# Nanobody replacements against a Chloroflexota ribonuclease P protein

The nanobody covers a surface of strands, adjoining loops and a few helix residues on the ribonuclease P protein component from Chloroflexota. Nothing here is measured in a lab: every structure and outcome is a computed prediction.

Target: MKRAFRLRQATDFSRVRRNGKSFPHPLVVLVALPNAEGTLRIGVSAGKAVGTAVVRNRAKRQLRASIDQLLPSLASGWDLIFLARGPIRDADFDQISTGVRSVLQRAGLLQRESAELNDRARLLH

Starting nanobody: QVQLQESGGGSVQPGGSLTLSCAASGYDFSGGRFGWFRQAPGKENEGVAAIWWVIGFTTYADSVKGRFTISRDNAKDTVYLRMNSLKPEDTAIYYCASSRGGGGFSGNYKYWGQGTQVTVSS

Structure prediction before any mutation:
């Protein structure tokens, strides 16, 4: 789960940070903004407060791995940014995963994957 | 199971106002997205307004911005569409729909009400 879900452009990060709602946790902040395209796009960021480049890259990999475990529970139509906070450098994967789940739950973004599309909506076309 | 029931439709003159209600039952609102859609005779179904229950974002079709307001009442499990400055072009059957996810009007909506008629004519 996969490069197709990545938020890649710097202008997209700025747009989401400016217009999205933030959900803080000691290890990570979620910023969420619905999109008109109906796709799921996820970005991960780690600033200088997290540490050196090596430490920041490790934090980003751990965030992506935690998010990947939850992708089946995320519906499409969102631009999401996960911002690592300084304490993440001292957190293990289970703590990071709990934090990611927590911010997604508080934002109302965790759910069972939708099984079927509404066939009646298709007929209304 | 999940049921959506619209009410509040009717006939008004141009410039008038109506408020539609969508009562929801049997639904877990966490993660829920609610939308109002409309279909005029001979036209495709189009999105009008949407609200995300928990996160609180709203979105509107360009044709209704500034005239229509979507809102919710958590205590009554009800979504509203307040329609002001109504035009003949707003004449349609209005449907309440719900699904999960963030796509505004995009993606499929899983649950649909039966519709309520709004007629704007002199």
């Amino acid at each position: 789960m996969k490069r197709a879900f990545r938020l890649r452009q710097a202008t997209d990060f700025s747009r989401v940070r400016r217009n999205g709602k933030s959900f803080p946790h000691p290890l990570v902040v979620l910023v969420a903004l619905p999109n008109a395209e109906g796709t799921l796009r996820i970005g991960v960021s780690a600033g200088k407060a997290v540490g050196t480049a090596v430490v920041r890259n490790r934090a980003k990999r751990q965030l992506r791995a935690s998010i990947d475990q939850l992708l089946p529970s995320l519906a499409s139509g969102w631009d999401l940014i996960f911002l690592a906070r300084g304490p993440i450098r001292d957190a293990d994967f289970d703590q990071i995963s709990t934090g990611v789940r927590s911010v997604l739950q508080r934002a109302g973004l965790l759910q069972r994957e939708s099984a079927e599309l509404n066939d009646r909506a298709r007929l209304l076309h | 199971q999940v049921q959506l029931q619209e009410s509040g439709g009717g006939s008004v003159q141009p410039g008038g106002s109506l408020t539609l209600s969508c009562a929801a039952s049997g639904y877990d609102f966490s993660g829920g997205r609610f939308g109002w859609f409309r279909q005029a005779p001979g036209k495709e179904n189009e999105g009008v307004a949407a609200i995300w229950w928990v996160i609180g974002f709203t979105t509107y079709a360009d044709s209704v911005k500034g005239r229509f307001t979507i809102s919710r009442d958590n205590a009554k499990d009800t979504v509203y569409l307040r329609m002001n400055s109504l035009k003949p072009e707003d004449t349609a059957i209005y449907y309440c729909a719900s699904s999960r996810g963030g796509g505004g009007f995009s993606g499929n909506y899983k649950y649909w009400g039966q519709g309520t008629q709004v007629t704007v004519s002199s």

Numbering is sequential along each chain, without an antibody scheme. Initially, the binder's CDR2 covers target strand residues including Lys21, Phe23, Pro34 and Trp78. CDR1 meets target Gly108, while CDR3 reaches target Ala36, Ser76 and Gln111. Each variant is built on and compared with the parent, the best design so far.

## Ser99Gly

Binder Ser99, in CDR3, has no stable target contact. According to the prediction, Ser99Gly makes the binder better at holding the target. Glycine makes no stable contact either, so contacts do not explain the gain. The replacement is kept.

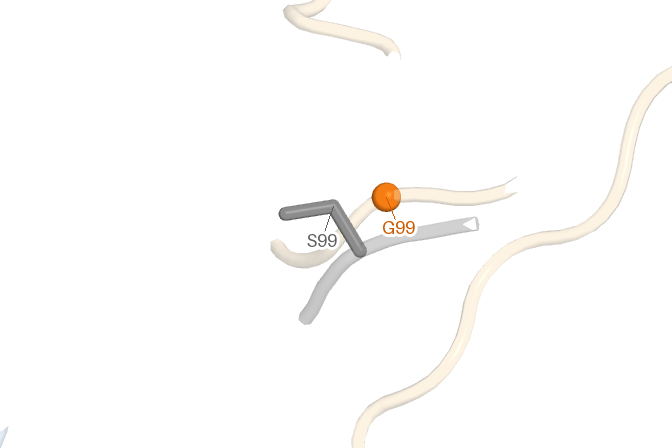
Ser99Gly, with the old side chain gray and the new orange; target residues, otherwise blue, are too distant to appear. Dashes in these pictures mark polar contacts in a single prediction; only those that persist from model to model count as bonds in the text.

## Ser30Ala

Binder Ser30, in CDR1, grazes target Gly108 and Leu110. The predicted effect of Ser30Ala on binding, judged against the parent, is neutral. Alanine brushes only Gly108, and the hydroxyl seems to matter little. The parent stays.

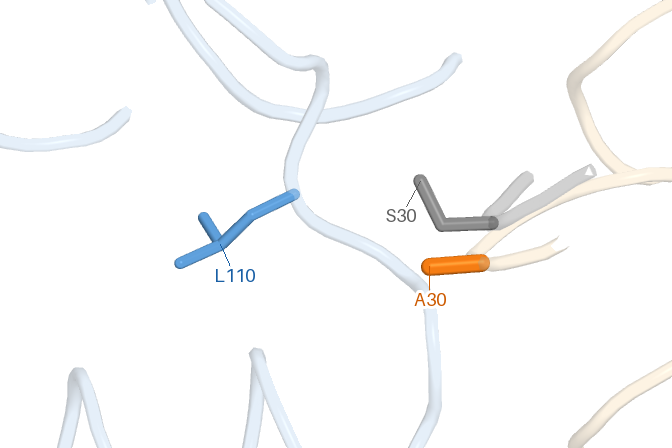
Ser30Ala beside target Leu110.

## Gly102Asn

Binder Gly102, in CDR3, forms a backbone-to-backbone hydrogen bond with target Ser76. In the model, the Gly102Asn variant looks like a far worse binder than the parent. No reliable binding arrangement emerges, possibly because such a close backbone approach leaves no room for a side chain. Glycine stays.

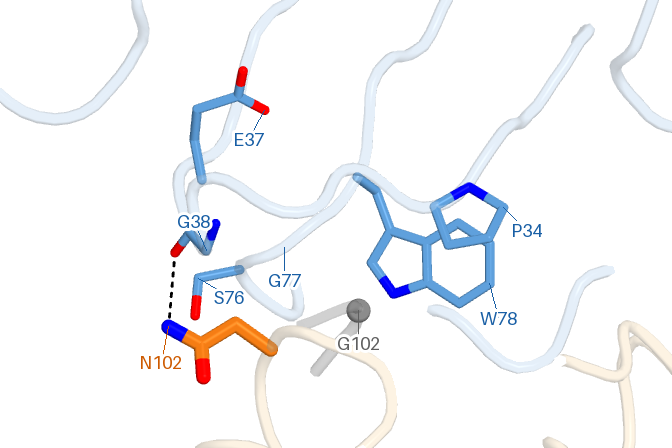
Gly102Asn with target residues including Ser76, Gly77 and Trp78.

## Gly103Gln

Binder Gly103, in CDR3, lightly touches target Asn35 and Gly77. Against the target, the Gly103Gln variant is predicted to perform better than the parent. Glutamine hydrogen-bonds to the backbone of target Ala36 and packs against Ala36 and Gly38. Its long, polar side chain probably reaches loop backbone that glycine cannot. This variant becomes the parent.

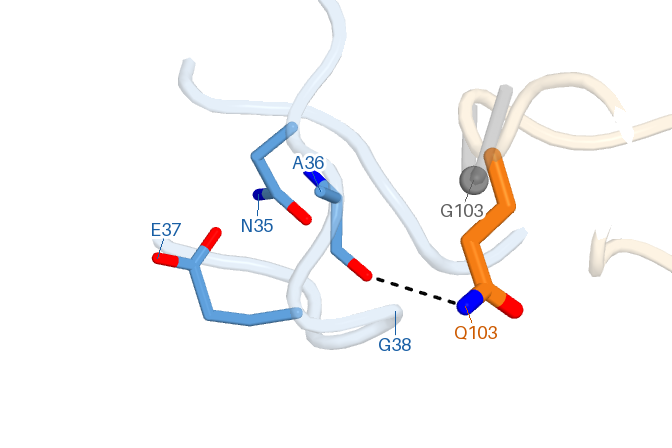
Gly103Gln with target Asn35, Ala36, Glu37 and Gly38.

## Gly31Ser + Phe105Leu

Binder Gly31, in CDR1, shares a backbone hydrogen bond with target Gly108, while CDR3's Phe105 has no lasting contact. As modelled, the Gly31Ser + Phe105Leu variant may well bind the target more tightly than the parent. Ser31 only skims target Gly108 through Gln111, without that bond, and Leu105 remains unengaged. The contacts leave the gain unexplained, and neither replacement can be credited alone. Both carry forward.

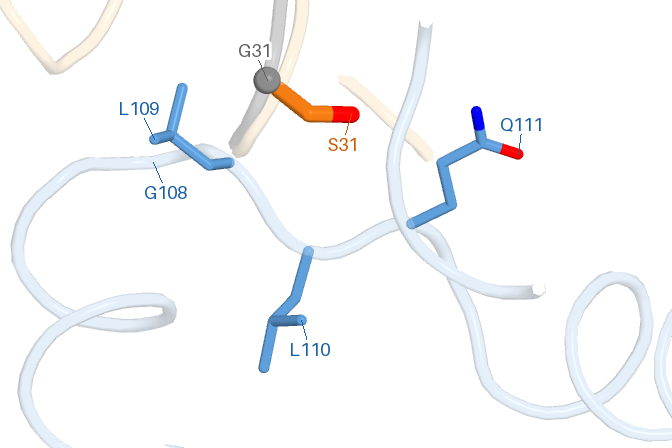
Gly31Ser with target Gly108, Leu109, Leu110 and Gln111.

## Ser31Ile + Ile55Pro

Binder Ser31 skims the target's Gly108 loop. Ile55, in CDR2, hydrogen-bonds through its backbone to target Lys21 and packs against Lys21, Phe23, Trp78 and Ala107. It seems from the prediction that this variant binds far less strongly than the parent.

Ile31 rests on target Gly108, but Pro55 merely grazes Lys21. The binder shifts: its Trp53 gains contacts with target Trp78, Ala107 and Gly108, while its Asp28 loses target Arg112 and its Val54 loses Gly108. Proline lacks a backbone NH and restricts the loop, which plausibly contributes. Neither replacement is kept.

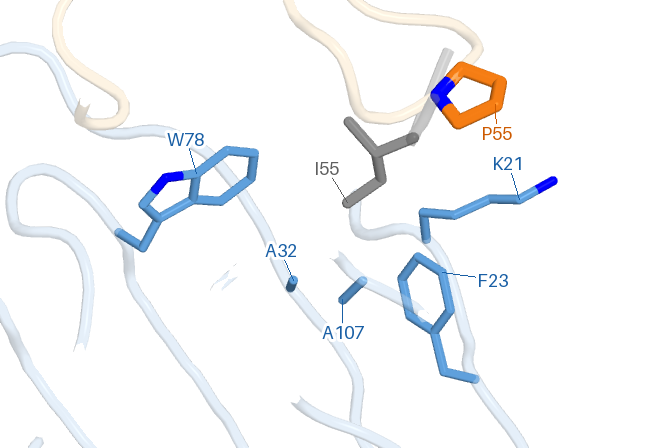
Ile55Pro with target Lys21, Phe23, Ala32, Trp78 and Ala107.

## Trp52Val + Gly56Gln + Gln103Val

In CDR2, Trp52 lies against target Pro34 and Trp78, and Gly56 brushes target Lys21. Binder Gln103 holds the target's Ala36 loop. According to the prediction, these replacements make the binder far worse at holding the target. The binder cannot be placed with confidence. Losing both an aromatic surface and a hydrogen-bonding amide could be responsible, though the individual effects are inseparable. The parent stays.

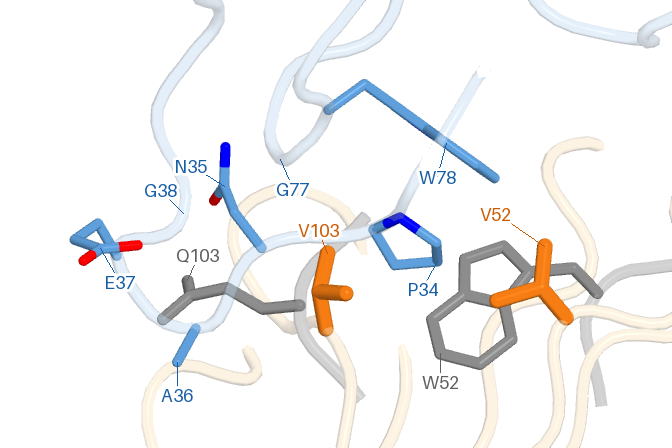
Gln103Val and Trp52Val with target residues including Pro34, Ala36 and Trp78.

## Ile55Pro

Binder Ile55 bonds to target Lys21 and covers the hydrophobic patch around Phe23 and Trp78. The computed effect of Ile55Pro on binding, judged against the parent, is a large reduction. Proline keeps only a glancing contact with Lys21. The binder moves, its Val54 leaving target Gly108 for Phe23 and Trp78, and its Arg100 losing target Gln111. Proline alone is thus enough to do the damage, probably by removing both bond and packing. Isoleucine stays.

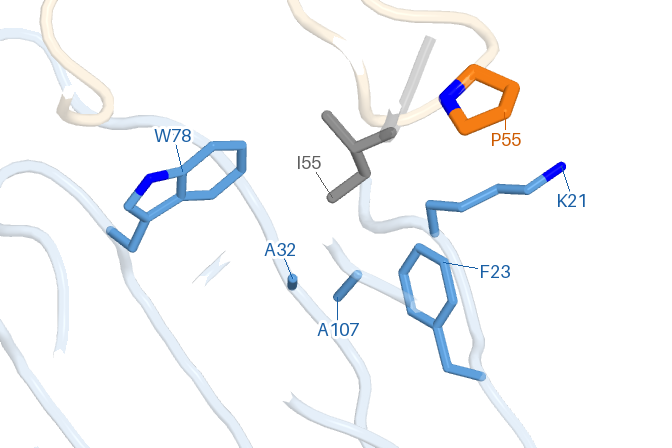
Ile55Pro amid target residues including Lys21, Phe23 and Trp78.

## Ser31Tyr + Ile55Pro

Binder Ser31 lightly meets the target's Gly108 loop, and binder Ile55 occupies the hydrophobic patch. The modelled Ser31Tyr + Ile55Pro variant looks like a much worse binder than the parent. Tyr31 packs against target Gly108 and Gln111, but Pro55 hardly reaches Lys21. Binder Val54 trades target Gly108 for Phe23, and binder Asp28 and Arg100 lose their packing. Tyrosine apparently cannot compensate for proline, and both are dropped.

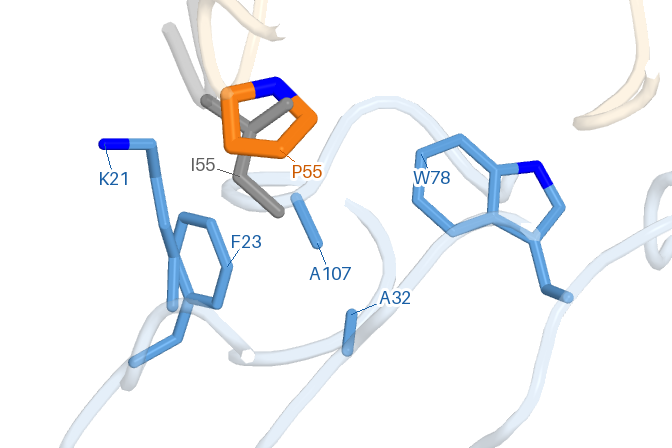
Ile55Pro near target residues including Lys21, Trp78 and Ala107.

## Ser31Tyr + Gln103Pro

Binder Ser31 grazes target Gly108 through Gln111, while binder Gln103 bonds to target Ala36. Against the target, this variant is predicted to perform far worse than the parent. No trustworthy complex results. Proline removes the glutamine amide and may distort CDR3, although tyrosine could share the blame. The parent is unchanged.

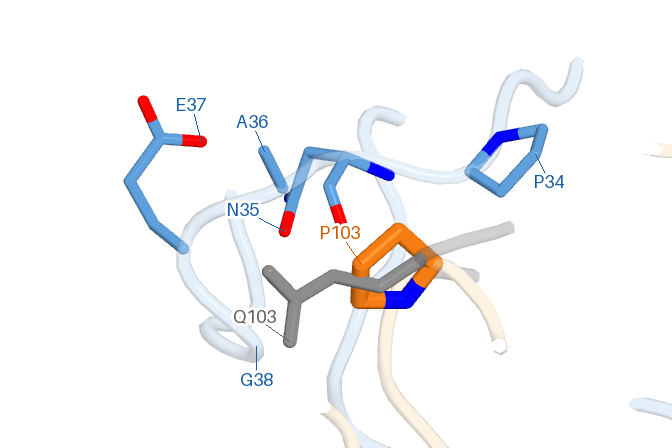
Gln103Pro with target Pro34 through Gly38.

## Ser31Asn + Ile55Phe

Binder Ser31 borders the target's Gly108 loop, and binder Ile55 contacts target Lys21, Phe23, Trp78 and Ala107. As computed, this variant may well bind far less tightly than the parent. Asn31 packs against Gly108, and Phe55 keeps isoleucine's contacts while adding target Ala32 and Leu109. However, the binder shifts, its Asp28 leaving target Arg112 and its Val54 moving from target Gly108 to Phe23. The ring may be too bulky despite its extra contacts, though it is not tested alone. Neither replacement carries forward.

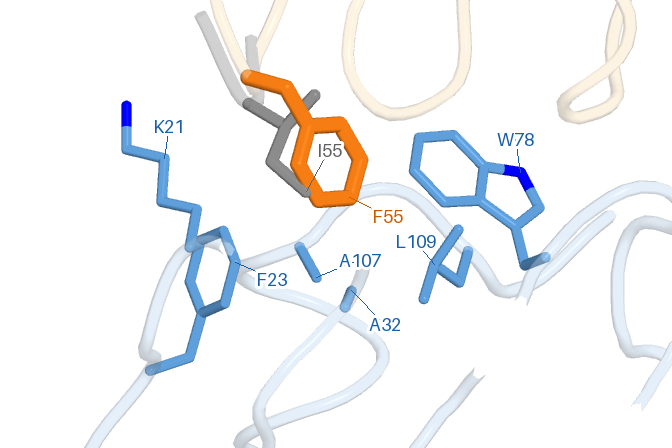
Ile55Phe with target residues including Phe23, Ala32, Trp78 and Leu109.

## Phe29Leu + Ser30Asn + Gly32Ala

In CDR1, Phe29 and Gly32 lack persistent target contacts, and Ser30 brushes target Gly108 and Leu110. It seems from the model that this variant binds more strongly than the parent. Leu29 and Ala32 remain unengaged, Asn30 grazes Gly108, and binder Ile55 stops packing against target Lys21 but keeps its hydrogen bond. These contacts do not account for the gain, which might reflect loop shape. All three replacements enter the parent.

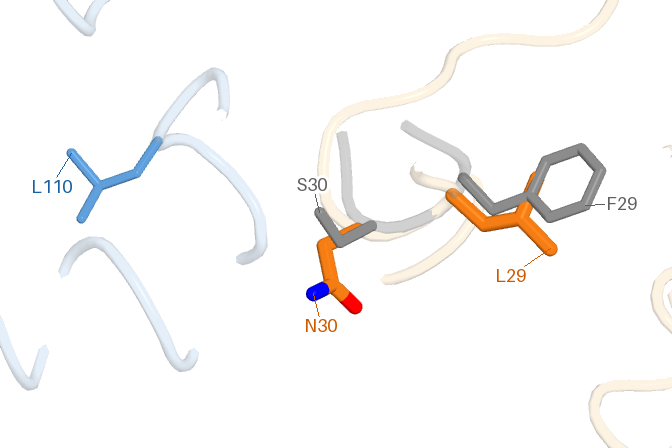
Ser30Asn and Phe29Leu with target Leu110.

## Ile55Val

Binder Ile55 now packs against target Phe23, Trp78 and Ala107 and bonds to Lys21. According to the prediction, Ile55Val makes the binder far worse at holding the target. Valine retains both aromatic partners but loses Ala107 and the hydrogen bond. Binder Val54 and Gln103 gain target Ala107 and Glu37, respectively, but binder Asp28 loses its salt bridge and packing with target Arg112, and binder Phe57 loses Trp78. Isoleucine's extra carbon may help seat the wider interface. It stays.

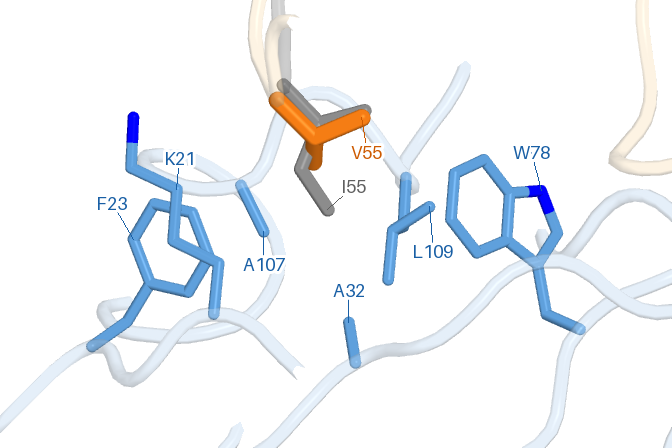
Ile55Val with target residues including Lys21, Phe23, Trp78 and Ala107.

## Phe57Trp

Binder Phe57, in CDR2, lies against target Gly20, Lys21, Leu33, Pro34 and Trp78. The predicted effect of Phe57Trp on binding, judged against the parent, is a large reduction. Tryptophan keeps all these partners except Trp78, while binder Ile55 loses target Ala107 and binder Asp28 loses its salt bridge. The larger ring probably disturbs the neighbouring fit. Phenylalanine stays.

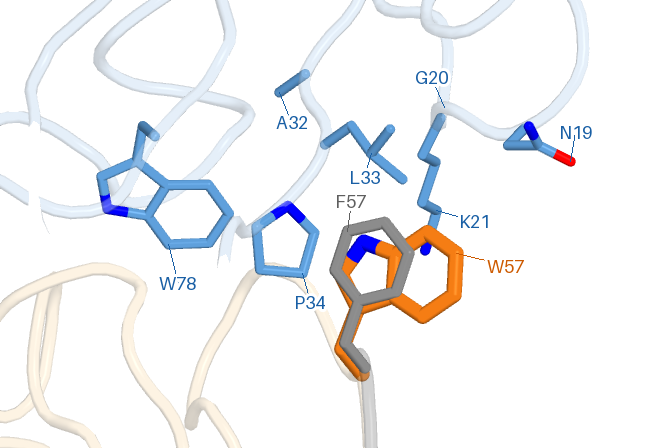
Phe57Trp with target residues including Gly20, Lys21, Leu33, Pro34 and Trp78.

## Asn30Asp + Ser31Gly

Binder Asn30 grazes target Gly108, and binder Ser31 now rests against target Leu109. In the prediction, this variant looks like a worse binder than the parent. Asp30 has no stable contact, and Gly31 only brushes Gly108. Lost packing, added flexibility or the new charge could each contribute. Neither replacement is kept.

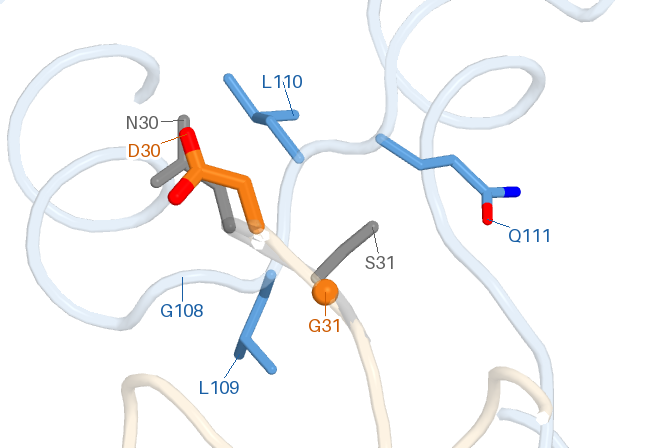
Ser31Gly and Asn30Asp with target Gly108 through Gln111.

## Phe29Leu + Ser30Asn + Gly31Ser + Gly32Ala + Ser99Gly + Gly103Gln + Phe105Leu

These accumulated replacements give the best design overall. Its interface is confidently modelled, and it is predicted to bind far better than the starting nanobody.

Final nanobody: QVQLQESGGGSVQPGGSLTLSCAASGYDLNSARFGWFRQAPGKENEGVAAIWWVIGFTTYADSVKGRFTISRDNAKDTVYLRMNSLKPEDTAIYYCASGRGGQGLSGNYKYWGQGTQVTVSS

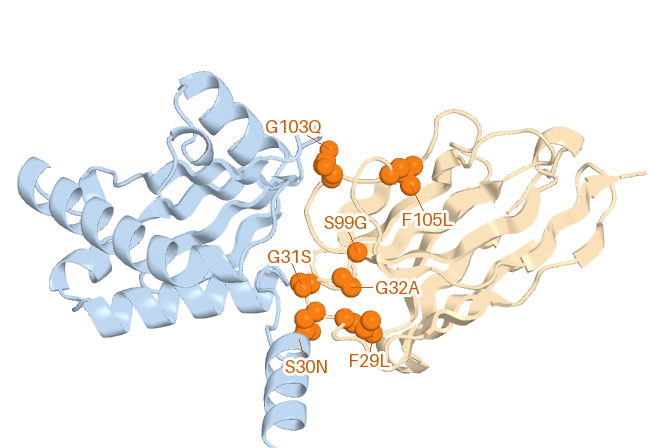
The whole final complex, with the target pale blue, the binder pale orange and side chains that differ from the start as orange spheres.

The predictions favor a closely fitted hydrophobic CDR2 over the target's strands. Binder Trp52 and Phe57 supply aromatic surfaces for target Pro34 and Trp78. Binder Ile55 fits its branched side chain against target Phe23, Trp78 and Ala107, with its backbone bonded to Lys21.

Around this core, they favor binder Gly102 against the backbone of target Ser76, and the long amide of binder Gln103 reaching target Ala36. Binder Ser31, Val54 and Arg100 meet target Leu109, Gly108 and Gln111, respectively, and the binder's acidic Asp28 pairs with target Arg112, although positions 28, 54 and 100 are never varied. Replacements with little direct contact can also help.

The predictions argue against proline or valine at binder position 55, tryptophan at 57 and asparagine at 102. Phenylalanine at 55, valine at 52 and valine or proline at 103 also look unfavorable, though that evidence comes only from combined replacements.